The target was thiamine pyrimidine synthase from Alphaproteobacteria.

Target sequence: MKWHRRSFLASLALCCAAAPGSTRAAETPSLPVVRLKLGWIANVQYAGEWIALDRGFFRDQGLDVTWTAGGPNAPDPAVMLAAGRADLSYMSWLPFLDAVARGNDLVILGTEMPRNPLGVISLPAHPVRVPRDLLGLRILAQGVNETTSINAVLAIAGLPRQWTFVPAGFAPDPLLDGQGDAFVGFDTNQKLTLEMMGLKQDRDFIFTNFADLGFVTPAALLVTTRAYLTQNRPRVVAFLRALIQGWTFNETDPAVAARLVVEKYGEDYGFDLDQQILQNRSQIPFTHYRGMPSRPLLSLDRDMMAGPMYAAARAAGRTALPDIDRIADFTVVPEAFKGI

Starting binder sequence: SEEKVDLSPKAGIQSEQIVQGSKSVLNIVTDVAKNHPELMDDEGKEIYAKFKKLFEKFEKSGGVITKKEMKELQESFQKLFALAQKLMAKLAQ

All structures and outcomes described here came from computational prediction, and none was measured experimentally.

## Step 1: Q14E/S15L/E43D

The starting binder, the first working design, received Q14E/S15L/E43D. In its first helix, Q14 hydrogen-bonded to target D272 and Q275, and S15 to D272, while E43 made no lasting contact. Predicted affinity fell sharply, and the variant could not be placed reliably. Glutamate may have repelled D272, and leucine lacked serine's hydrogen-bonding hydroxyl.

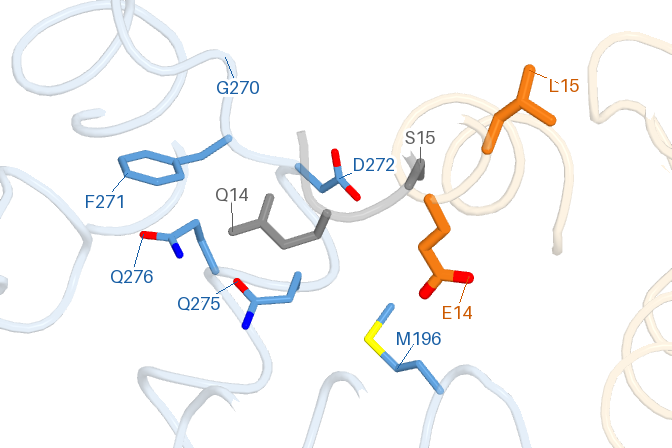
Q14E/S15L overlaid on the earlier pose near target D272 and Q275, with old side chains gray, new ones orange and target residues blue. Throughout, dashed lines are the polar contacts of just the one model drawn; the text counts only contacts that most of the models share.

## Step 2: I18F/F81L

I18F/F81L altered two hydrophobic contacts: I18 lay against target M196 and M197, and F81, in the third helix, against target L123, L176 and L199. The pair was predicted to destabilize the complex severely, leaving its geometry uncertain. Both replacements were nonpolar, so shape probably mattered.

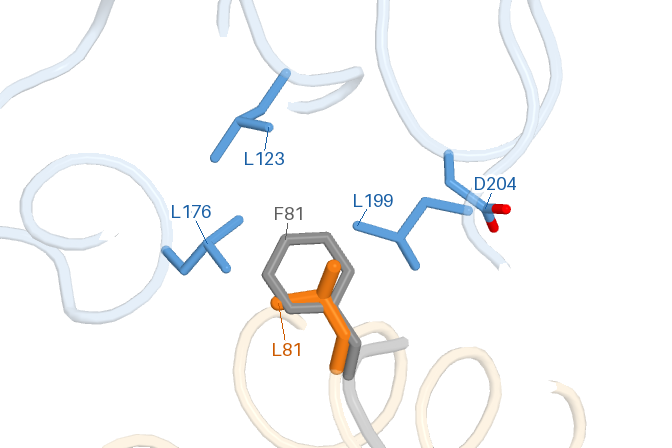
F81L overlaid on the earlier pose beside target L123, L176 and L199.

## Step 3: Q74N/F81Y

Q74N/F81Y changed the same phenylalanine together with Q74, which hydrogen-bonded to the backbone of target M196. Predicted binding was much weaker, with no dependable binding mode. Asparagine may have been too short for that bond, or tyrosine's hydroxyl unwelcome among the target's leucines.

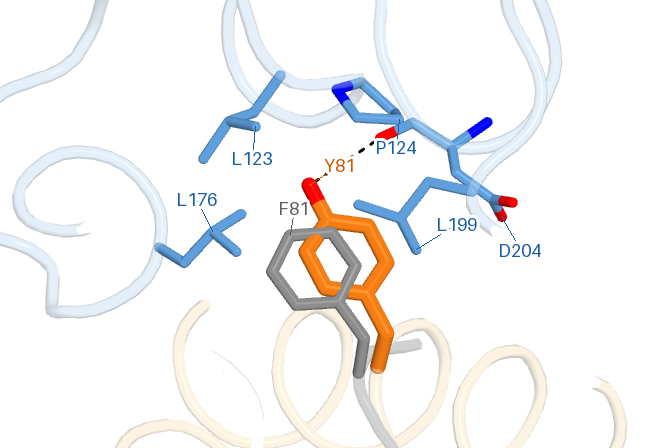
F81Y with target L123, L176 and L199.

## Step 4: Q14T/I18M/F81L

Q14T/I18M/F81L replaced the binder residues facing target D272 and Q275, the methionine pair and the leucine cluster, respectively. This variant was expected to be a far weaker binder. Its placement was unresolved, and any of the mutations could have spoiled the fit.

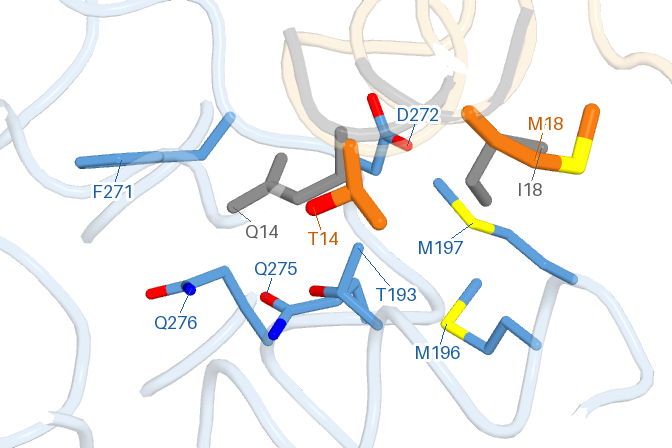
Q14T/I18M overlaid on the earlier pose near target M196, M197, D272 and Q275.

## Step 5: A11S/F77I

A11S/F77I combined a loop position that grazed target F271 and D272 with a third-helix ring resting on target M197 and L199. Predicted affinity dropped steeply, and no trustworthy arrangement emerged. The smaller, branched isoleucine may have covered this nonpolar surface poorly.

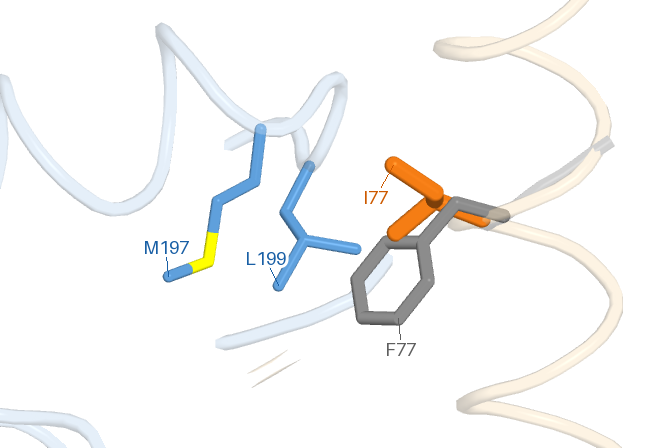
F77I overlaid on the earlier pose beside target M197 and L199.

## Step 6: Q14M/F77L

Q14M/F77L revisited the glutamine bonded to target D272 and Q275 and the ring over target M197 and L199. The combination was predicted to be strongly deleterious, and the binder's position was unclear. Losing the polar amide, the aromatic ring or both could explain this.

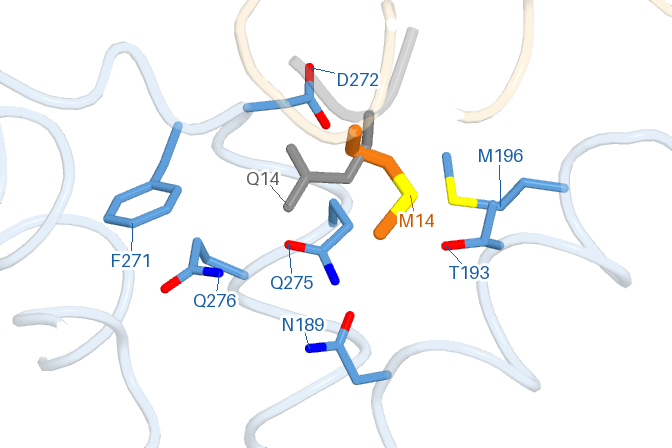
Q14M with target F271, D272 and Q275.

## Step 7: A11M/Q85A

A11M/Q85A involved peripheral residues, A11 beside target F271 and D272, and Q85 lightly touching target L123 and L176. Predicted binding weakened greatly, without a credible docking arrangement. Such faint original contacts did not explain the loss.

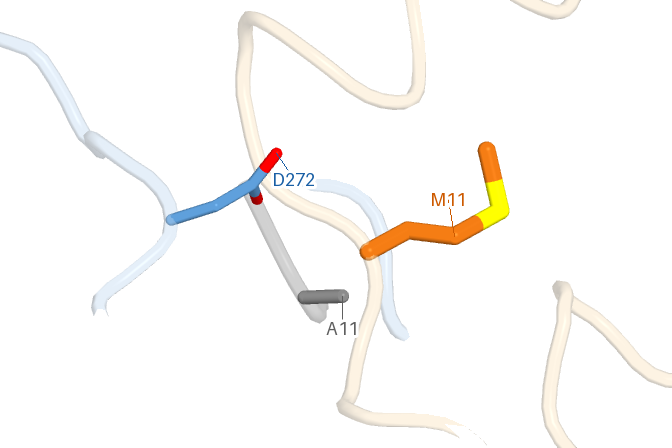
A11M with target D272.

## Step 8: A11D/S15L/Q74V

A11D/S15L/Q74V changed two neighbors of target D272 and the glutamine bonded to the target M196 backbone. The set was predicted to destabilize the complex greatly, and its structure remained uncertain. Removing hydrogen-bonding side chains while adding an acid near D272 was a plausible cause.

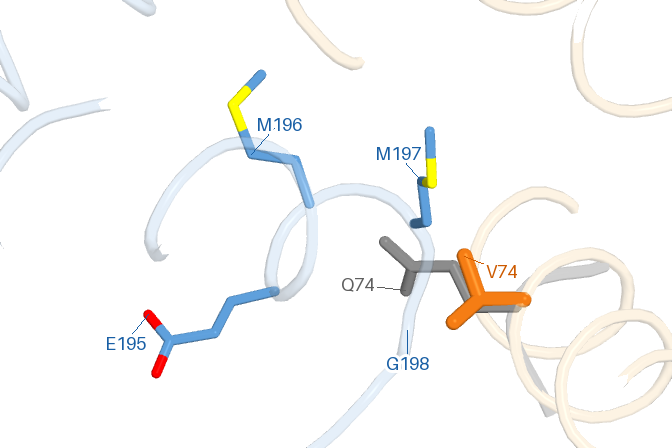
Q74V overlaid on the earlier pose near target M196, M197 and G198.

## Step 9: Q20M/F58L/M88K

In Q20M/F58L/M88K, Q20 had brushed target D173, M88 had skirted target L176, D177 and G178, and F58, in the second helix, had no persistent contact. Predicted affinity rose, and this became the working design. Neither M20 nor L58 engaged the target steadily, and K88 remained marginal. Its charge may have complemented D177, but the contacts offered no clear explanation.

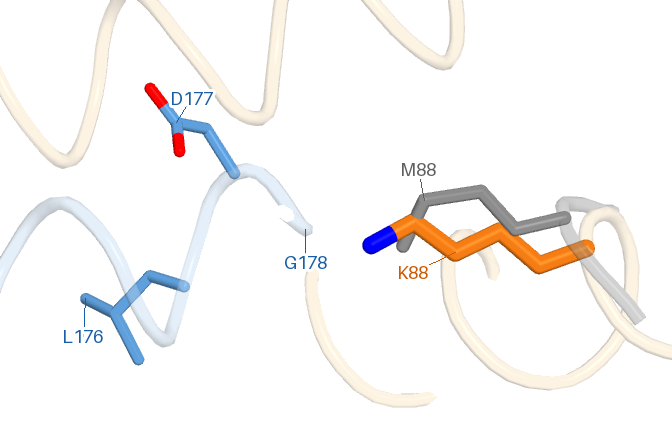
M88K with target L176, D177 and G178.

## Step 10: Q74K/Q78R

Q74K/Q78R replaced third-helix glutamines that hydrogen-bonded to the target's M196 backbone and D204, respectively. The variant was expected to be a weaker binder and was set aside. Both bonds disappeared, and R78 sat close to target R203, suggesting an added cost from charge repulsion.

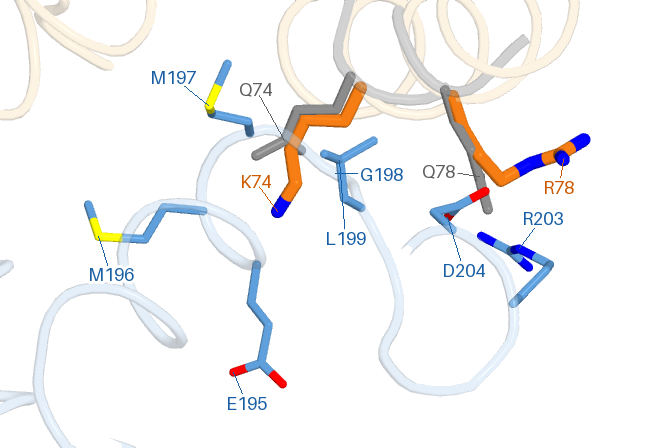
Q74K/Q78R with target M196, R203 and D204.

## Step 11: G12S/F77I/Q78K

G12S/F77I/Q78K altered a loop glycine skimming target G270 to D272, the ring on target M197 and L199, and the partner of target D204. Predicted binding was far weaker. I77 still met the nonpolar patch, but K78 lost D204. S12 pressed against D272, while binder residues 13 to 15 lost their backbone hydrogen bonds to it, perhaps because serine disturbed the start of the helix.

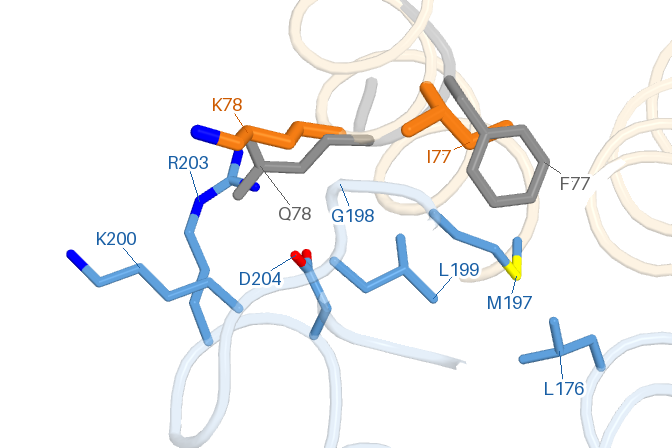
F77I/Q78K with target M197, L199 and D204.

## Step 12: I28R/Q74V

I28R/Q74V changed a first-helix residue at the edge of target L176 and D177, along with the glutamine bonded to target M196. The pair was predicted to be highly deleterious. R28 gained a hydrogen bond to the L176 backbone, but V74 lost the one to M196. That bond may have mattered more, since every variant replacing Q74 fared worse.

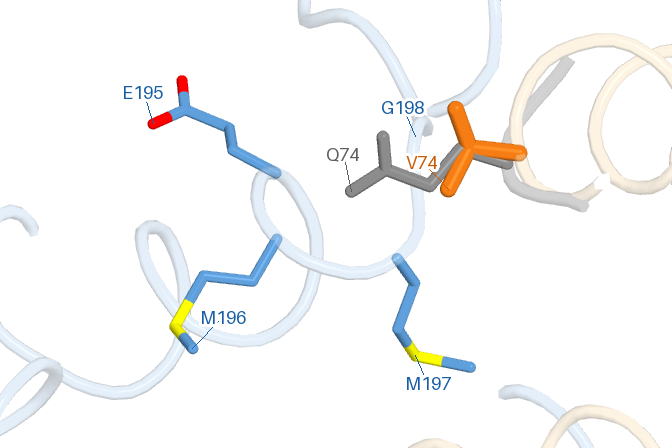
Q74V with target M196, M197 and G198.

## Step 13: Q17M/S24K

Q17M/S24K lay along the first helix, where Q17 contacted target A171 and S24 only grazed target D177. These mutations were predicted to stabilize the complex and joined the working design. M17 extended its contact to target P172 and T193, and K24 formed salt bridges with target D173 and D177. Broader packing, charge complementarity or both probably helped.

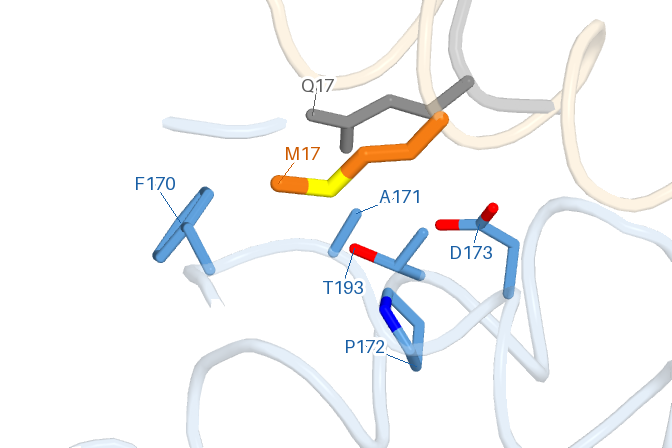
Q17M with target A171, P172 and T193.

## Step 14: Q14H/I28V

Q14H/I28V replaced Q14, then lying against target F271 and D272 and hydrogen-bonded to Q275, and I28, resting on target D177. Predicted affinity increased, and both mutations were kept. H14 preserved the Q275 bond and made a backbone hydrogen bond to D272, whereas V28 drew back from D177 and K24 lost its salt bridge there. Histidine may have suited the site by remaining polar without adding negative charge, though its effect was not isolated.

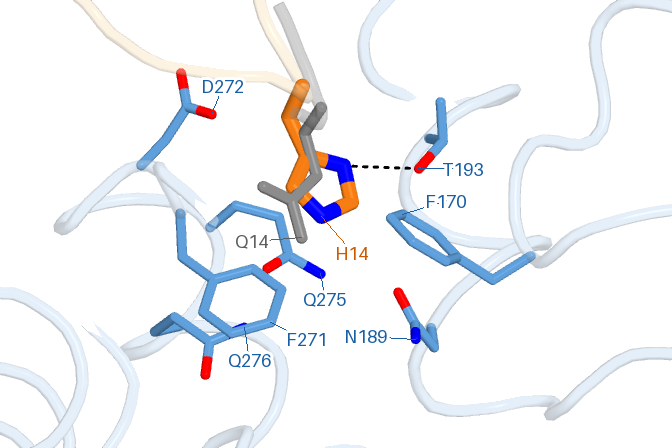
Q14H with target F271, D272 and Q275.

## What the predictions favored

The best design carried Q14H/Q17M/Q20M/S24K/I28V/F58L/M88K, had a confidently modelled interface and was predicted to bind far more strongly than the starting binder.

Final binder sequence: SEEKVDLSPKAGIHSEMIVMGSKKVLNVVTDVAKNHPELMDDEGKEIYAKFKKLFEKLEKSGGVITKKEMKELQESFQKLFALAQKLKAKLAQ

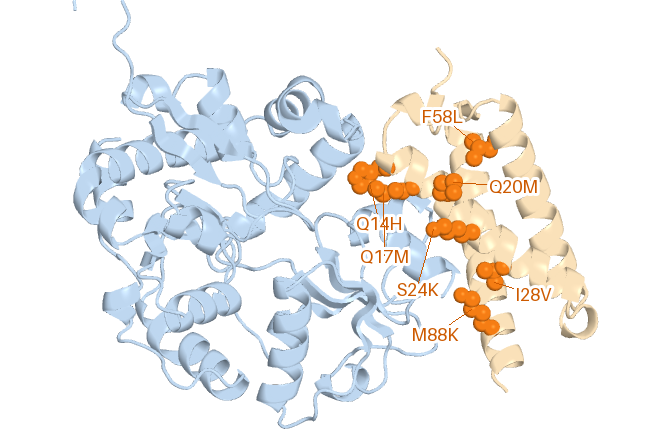
The final complex, with the target pale blue, the binder pale orange and side chains differing from the start as orange spheres.

Because mutations always came in groups, preferences at individual positions remained inferences. The predictions favored a first helix whose opening residues, I13, H14 and S15, offered backbone hydrogen bonds to target D272, with a small hydroxyl at position 15 and histidine or glutamine at 14 reaching target Q275. Further along, they favored methionine at 17 against target F170 and A171, and a positive side chain at 24 near target D173 and D177.

Nonpolar contact came from I18 on target M196 and M197, V25 on L176, F77 on M197 and L199, and F81 on the leucine cluster. Neutral glutamines at 74 and 78 supplied hydrogen bonds to the target's M196 backbone and D204. The changes to avoid, judging by the predictions, were replacing either phenylalanine or Q74, placing acids near target D272 or positive charge at 78 beside target R203, and enlarging binder A11 or G12.